Engineer: A methionine sits in a loop just ahead of a short strand in our target, D-alanyl-D-alanine dipeptidase from Streptomyces.

The target sequence is: MCAAHKGFPDGAVTRDHHAMTEIVLMSDARVAAIPVTECGEPLVDVRRHGGLLVDDRQEDAAGAFAYVRAGLLERLLKAQASLPDGLRLLFVEGYRPLSLQRSYFEEHMRELRALYPDWSAGRIHAAASRYVSPPSVAPHSAGAAVDLTLADADGRELDMGTRLDADPEDSDGACYTHAANIGARARAHRETLGSALTAAGLVNYPTEWWHWSFGDRYWALVTGAPAALYGPQEGPAPEGLVSDGLDVRGGSTDA

The starting minibinder, 91 residues long, is: MSVEIKNAILFVKEYENFLMIEFEYDGIPGSKYLMEKEDLEGDDGDSYKELIREFAKLVLEYLEKEPYEGDDLQEMQKEYIEALKKALEKL

This is the structural model for those sequences.
């Protein structure tokens, strides 16, 4: 599998029989270094525009979780249309307001400064990025990332091998997209999800089978695009978000 | 399992079908490196240090051939490379 995900530099370390695939973390400084040429697409509420099933487990008070960039919604609908009959995308989380992301990041930095008072500000920032995406690069705060799973025609969530948001230690690595320690049906479901999303132009974050993005800094780094299309958004006032009355407020933490 | 040499820690986490190699220098994480078990030879009958040495060589080779862009990023990369070189010298 990792060969299909090796969108990083051609001729990486994959010479002979010791092929090694680099998984660039969201906290990597190379992600932050990607410039943004913001295209200006609005955030739209997928509940009002689409044929996507939306799960409310990540619902925030303002409903921001259900928003994505308009171009991302278009791609998700394309992916939905390409799924085999009887299968549906199940949308779980999209947009996280930048103000919320910033507050989580700042809180974590305060905790680290208390533990390591002699560390420089730059070192504190780098360490905090291990646990919380910095606001400038958080793909959910750009409206560019989604946490997704699959459902059947009745809306029942399919077995994907782990719950969404599983971590590597508790799942024995099964949360990694290409893990083999999941049932054959779950493996097939992940392949179905991934094929549809990849064909629609999204990239996977390989440590999280559920996390997919398009147009953000991570996507640009992985695909070799010279710039991201989508940068972090504060979330405009409700009447200014989308001409069709969509609303954007609050969000959840990106793990 | 992990090996710490000065301020560098290289973790090798084993999963059913792959190894995940994680590098950390002075508390700052680098990328994760995935290696399929089908690409490995033999048992780990040798010490865990030998496995970590081979992975550190692969990471070093990768970092030396893929320069980061920008002065700050190049400085970070140089620190990672130096730490790995020192670790390899001790093993």
């Amino acid at each position: 599998m990792c060969a299909a995900h090796k969108g990083f530099p051609d001729g990486a370390v994959t010479r002979d029989h010791h092929a090694m695939t680099e998984i660039v973390l969201m906290s990597d400084a190379r992600v932050a270094a990607i410039p943004v040429t913001e295209c200006g697409e609005p955030l739209v509420d997928v509940r009002r525009h689409g044929g996507l099933l939306v799960d409310d487990r990540q619902e925030d008070a303002a409903g921001a979780f259900a928003y994505v960039r308009a171009g991302l919604l278009e791609r998700l609908l394309k992916a939905q249309a390409s799924l085999p009959d009887g299968l549906r995308l199940l949308f779980v989380e999209g947009y996280r307001p930048l103000s919320l992301q910033r507050s989580y990041f700042e809180e974590h930095m305060r905790e680290l400064r208390a533990l390591y008072p002699d560390w420089s500000a730059g070192r504190i920032h780098a360490a905090a990025s291990r646990y919380v995406s910095p606001p400038s690069v958080a793909p959910h705060s750009a409206g560019a990332a989604v946490d997704l799973t699959l459902a059947d025609a009745d809306g029942r969530e399919l077995d994907m091998g782990t719950r969404l948001d599983a971590d590597p230690e508790d799942s024995d690595g099964a949360c990694y997209t290409h893990a083999a320690n999941i049932g054959a049906r779950a493996r097939a479901h992940r392949e179905t999800l991934g094929s549809a999303l990849t064909a629609a132009g999204l990239v996977n974050y390989p440590t999280e089978w559920w996390h997919w993005s398009f147009g953000d800094r991570y996507w640009a780094l992985v695909t070799g695009a010279p710039a991201a299309l989508y940068g972090p958004q504060e979330g405009p006032a409700p009447e200014g978000l989308v001409s069709d009355g969509l609303d954007v407020r609050g969000g959840s933490t990106d793990a | 399992m992990s090996v710490e040499i000065k301020n560098a820690i290289l973790f090798v986490k084993e999963y059913e079908n792959f190894l995940m190699i994680e590098f950390e220098y002075d508390g700052i994480p680098g990328s994760k490196y995935l290696m399929e078990k089908e690409d490995l030879e033999g048992d780990d009958g040798d010490s865990y240090k030998e496995l970590i040495r081979e992975f550190a060589k692969l990471v070093l080779e990768y970092l030396e051939k893929e320069p980061y862009e920008g002065d700050d990023l190049q400085e970070m990369q140089k620190e990672y490379i130096e730490a790995l070189k020192k670790a390899l010298e001790k093993l």

What are we judging mutations on?

Analyst: Every structure and outcome is computed, from assessing a predicted interface, and none is measured. The starting design has no reliable placement on the target.

Engineer: The first round is G30Q, in the binder's fourth strand. How does it fare?

Analyst: It ranks far higher and becomes the running best. The binder now has a defined position, with Q30 hydrogen bonding to target R130 through both backbone and side chain. Replacing a flexible glycine may also steady the strand.

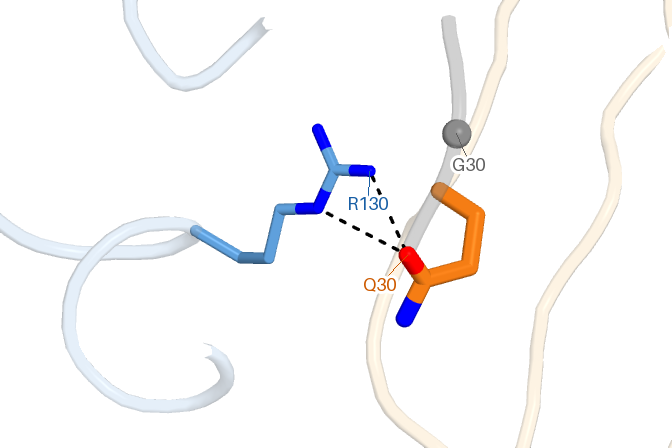
G30Q with target R130, the old side chain in gray, the new one in orange and the target in blue. Dashes in these pictures mark polar contacts in a single prediction; a bond that most other predictions lack is treated as absent in the text.

Engineer: What about S31T, next door?

Analyst: That ranks lower, so serine stays. S31 grazes target L25, whereas threonine finds no lasting contact. Binder Y68 and M76 also lose their packing on target A29 and A126, respectively, which may account for the drop.

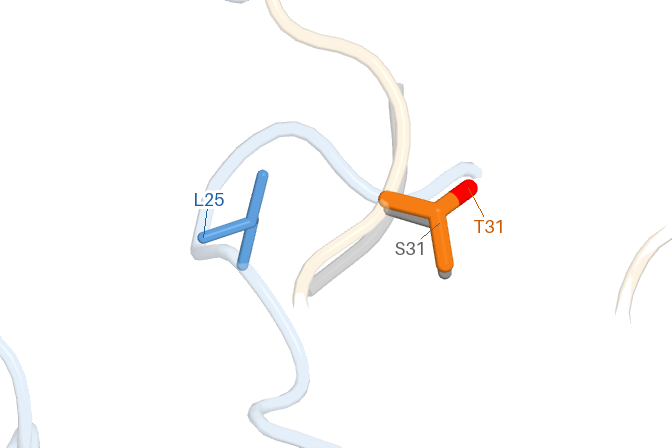
S31T beside target L25.

Engineer: And K32A+Y33F, along the same strand?

Analyst: The pair ranks higher and is carried forward. Alanine gives up lysine's packing on target L25 and hydrogen bond to target Y176, but keeps the backbone pairing with target I23. Phenylalanine still rests against target M20 and E22, though no longer T21. The binder shifts, its Y15 and E16 reaching target P168 and D172 as that loop leaves target H178, A180 and N181. Neither mutation can be credited alone.

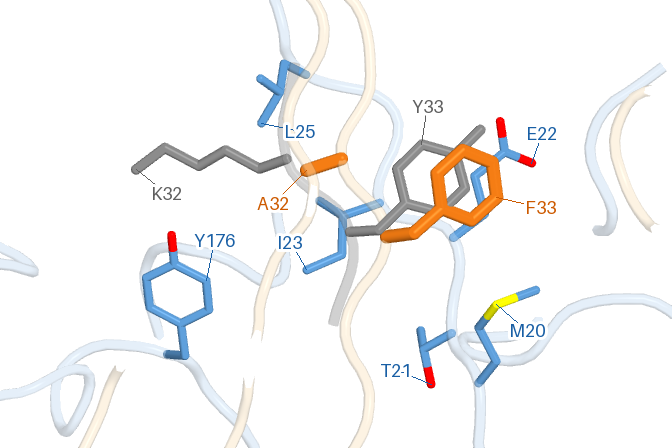
K32A+Y33F with target M20, T21, E22, I23, L25 and Y176.

Engineer: How does L34A, the following residue, compare?

Analyst: It ranks far lower and is dropped. The backbone bond to target T21 survives, but leucine's packing on target Y176 goes. In a shifted pose, alanine meets target F8 and I23, and the binder loop loses target P168 and D172. Leucine's reach probably helps set the orientation.

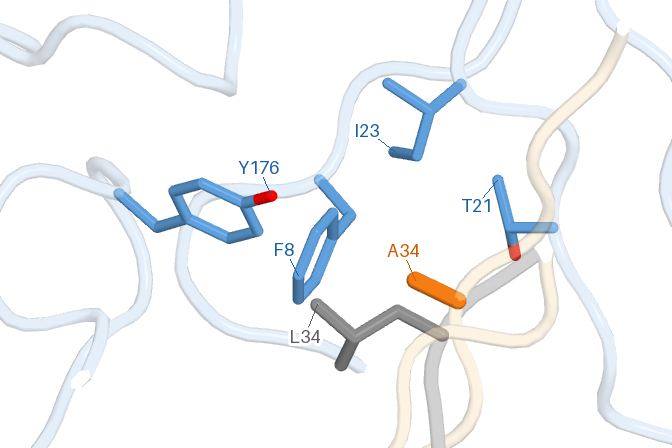
L34A among target F8, T21, I23 and Y176.

Engineer: What does Y62H do in the second helix?

Analyst: It ranks about level, leaving the running best unchanged. Either ring packs against target M20 and hydrogen bonds to target E22, so histidine seems a fair substitute, although binder Y15 loses its contact with target P168.

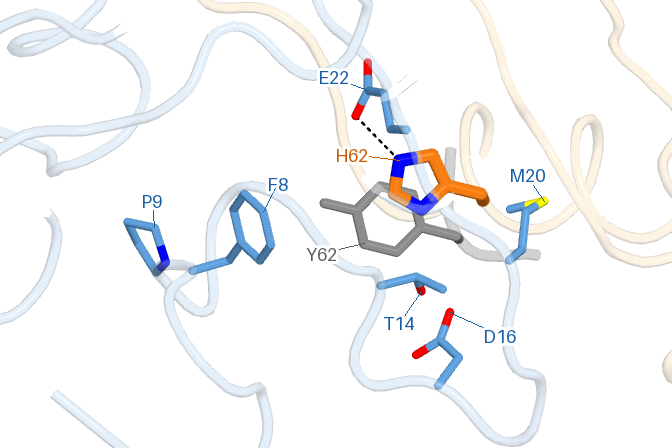
Y62H with nearby target residues, including M20 and E22.

Engineer: Next is P29L+E61Y+E69L, in the fourth strand, second helix and a loop.

Analyst: This set ranks far lower and is discarded. Proline's backbone bond to target S27 gives way to leucine packing on target L25. Position 61 has no stable target contact either way, and 69 loses only a brush with target M1. The binder shifts and gains some packing, but loses the backbone pairing that Q30 by now makes with target L25. Disturbed strand pairing is a plausible cause, though no mutation is isolated.

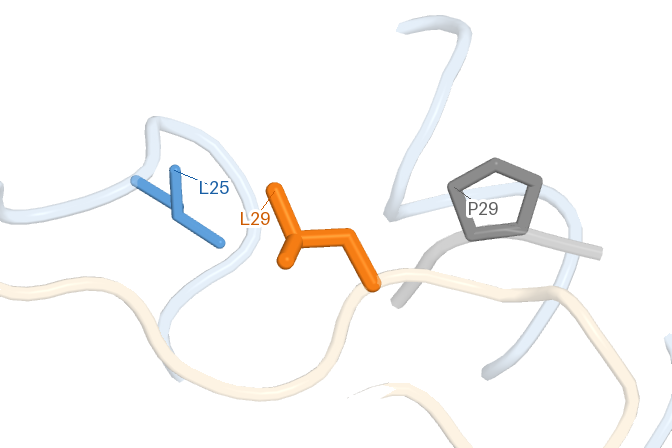
P29L near target L25, with the old binder laid onto the new pose.

Engineer: Suppose we combine M20V+S31T+Y62H, with M20V in the binder's third strand?

Analyst: Together they rank higher, giving a new running best. Where serine made only glancing contacts, T31 hydrogen bonds to target E22 and the backbone of target I23. Valine just skims target Y176, which methionine packed against, and H62 stays on target M20 without the bond to target E22. S31T alone ranked lower before the pose shifted, so its value appears to depend on context, and the gain belongs to the set.

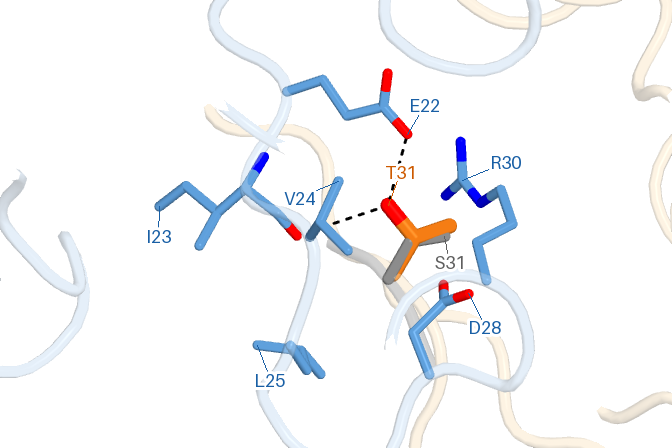
S31T with target E22, I23, V24, L25, D28 and R30.

Engineer: How about Y15K+M35L, in a loop and the fourth strand?

Analyst: It ranks far lower, with no dependable pose, and is not kept. Y15 had lain against target P168, D172 and G173, and M35 against target H18, A19 and M20. Lysine lacks a flat ring and leucine is shorter and branched, so either could spoil the fit.

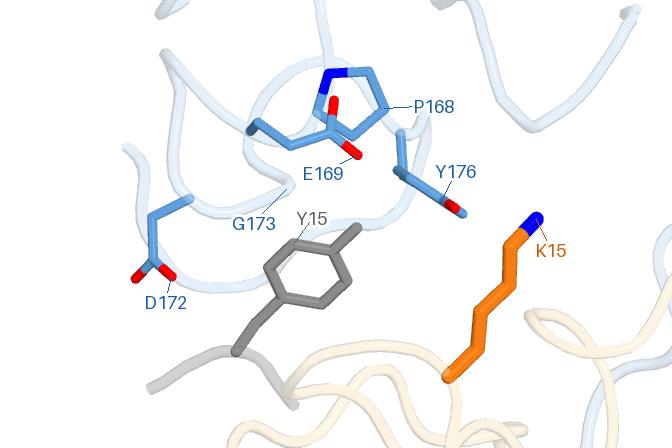
Y15K laid onto the earlier pose, with target P168, E169, D172, G173 and Y176.

Engineer: And N17A+F18M+E36Q, spanning that loop and the third and fourth strands?

Analyst: Also far lower in rank, and the binder cannot be placed with confidence. In the running best, which stands, F18 packs on target G173, while N17 and E36 only graze target N181 and A180. Those modest contacts do not reveal which change matters.

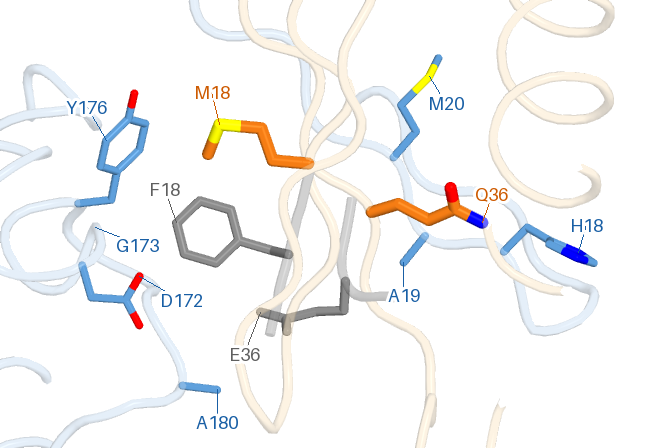
F18M+E36Q laid onto the earlier pose, with target residues including G173 and A180.

Engineer: What happens with Y15L+L40D+F55W, in the loop and the first two helices?

Analyst: The design ranks far lower and is set aside. It adopts a different pose, with L15 on target E234 and W55 brushing target G40, so the packing of F55 on target M20 is gone. Position 40 has no steady target contact in either form, though aspartate might destabilize its helix. Both rounds replacing Y15 fare badly, but neither changes it alone.

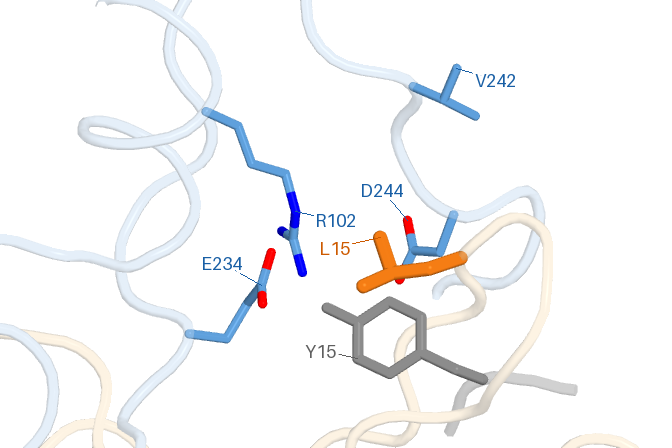
Y15L with target R102, E234, V242 and D244, the old binder laid onto the new pose.

Engineer: Then F33K+F55M, in the fourth strand and second helix?

Analyst: That ranks far lower, yields no trustworthy placement, and is dropped. Both phenylalanines had packed on target M20, with F33 also against target E22. Lysine could in principle pair with that glutamate, but losing the aromatic cover around the methionine probably costs more.

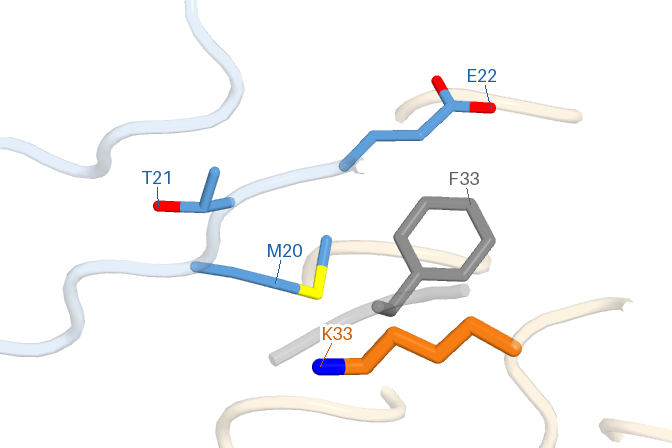
F33K laid onto the earlier pose, with target M20, T21 and E22.

Engineer: Where does E16S+E38K land, in the loop and first helix?

Analyst: It ranks about the same, so neither is adopted. Serine keeps the backbone bond to target D172 and replaces a close pairing of negative charges with another hydrogen bond. Position 38 makes no lasting target contact. Binder L58 gains packing on target R15 and M20, and H62 a bond to target E22.

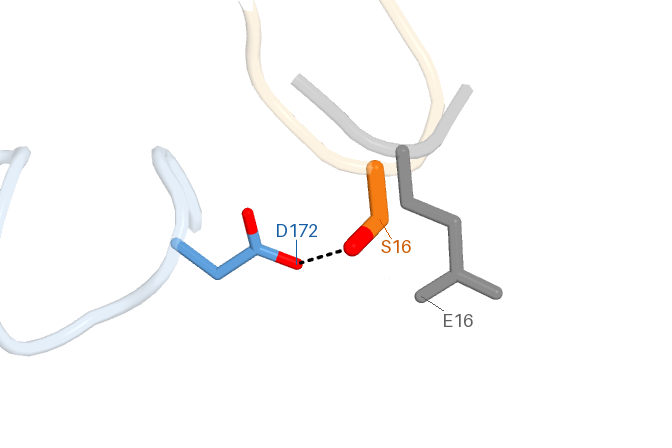
E16S beside target D172.

Engineer: And E16S by itself?

Analyst: Alone it ranks far lower, so glutamate stays. Serine makes the same bonds to target D172 as in the previous round, and the contacts do not explain the fall. E38K apparently compensates indirectly.

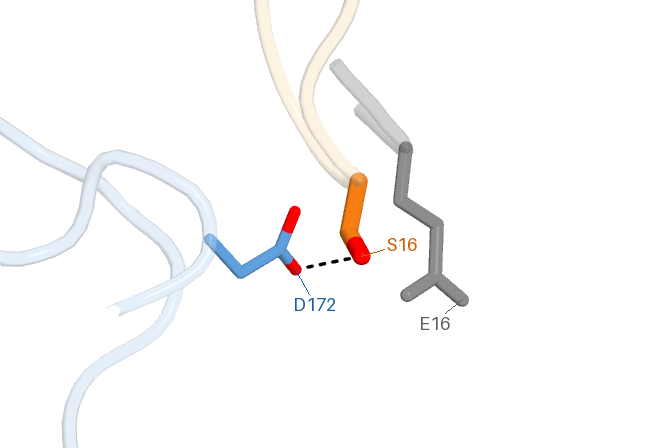
E16S with target D172.

Engineer: What about F18M alone, in the third strand?

Analyst: The rank is essentially unchanged, and the running best holds. Methionine touches target G173 more lightly than phenylalanine, while binder H62 gains a bond to target E22. This suggests that the earlier triple's fall involves N17A, E36Q or the combination.

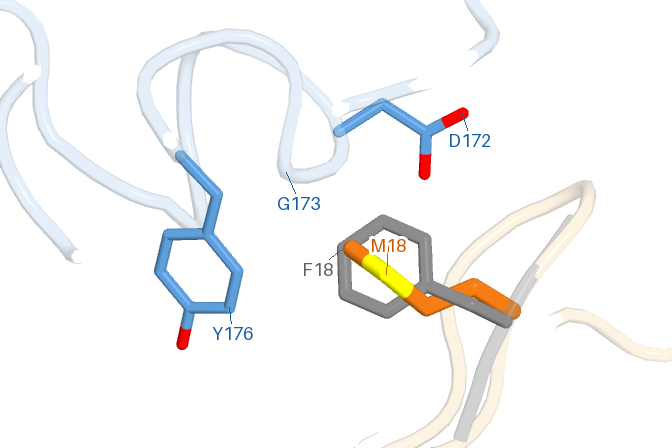
F18M near target D172, G173 and Y176.

Engineer: How does E22W do, on that same binder strand?

Analyst: It ranks lower and is not retained. Glutamate packs against target L25, but tryptophan makes no steady contact, perhaps because its bulk fits poorly there. Binder H62 gains a bond to target E22, evidently without making up the difference.

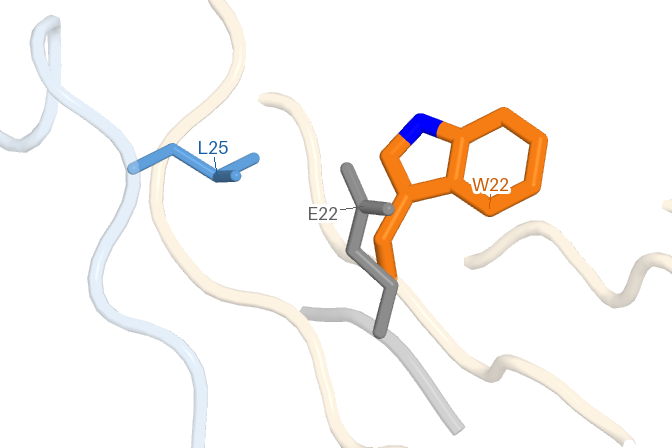
E22W beside target L25.

Engineer: Which design is best overall?

Analyst: The one carrying M20V+G30Q+S31T+K32A+Y33F+Y62H. It ranks far higher than the start and has a confidently predicted interface.

Its sequence is: MSVEIKNAILFVKEYENFLVIEFEYDGIPQTAFLMEKEDLEGDDGDSYKELIREFAKLVLEHLEKEPYEGDDLQEMQKEYIEALKKALEKL

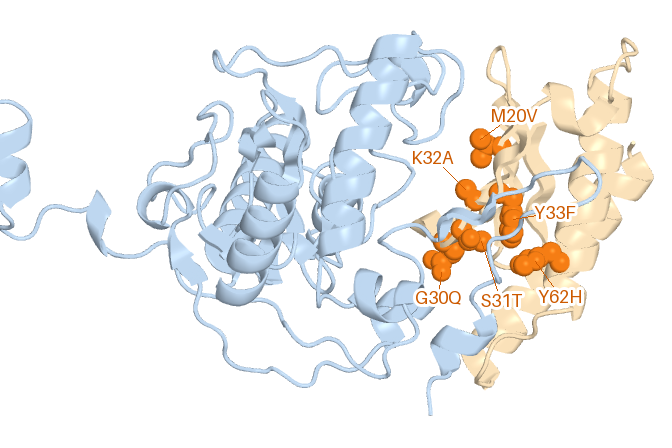
The final complex, with the target pale blue, the binder pale orange and side chains that differ from the start as orange spheres.

Engineer: So what does this target want from a binder?

Analyst: The predictions favor a strand that pairs backbone to backbone with the target: binder Q30, A32 and L34 against target L25, I23 and T21, with P29 bonding to target S27. Alanine suffices at 32, threonine at 31 offers hydrogen bonds in this setting, and 34 favors leucine's reach to target Y176.

Around target M20, they favor the rings of binder F33, F55 and H62 or Y62, alongside M35. On the flanks, binder Y15 lies against target P168, while binder Y68, L73 and M76 cover target A29 and R30.

They disfavor shortening L34, putting tryptophan at binder 22, and mutation sets that disturb the strand pairing or replace Y15, F33 or F55. Even removing the apparent repulsion between binder E16 and target D172 brings no predicted gain.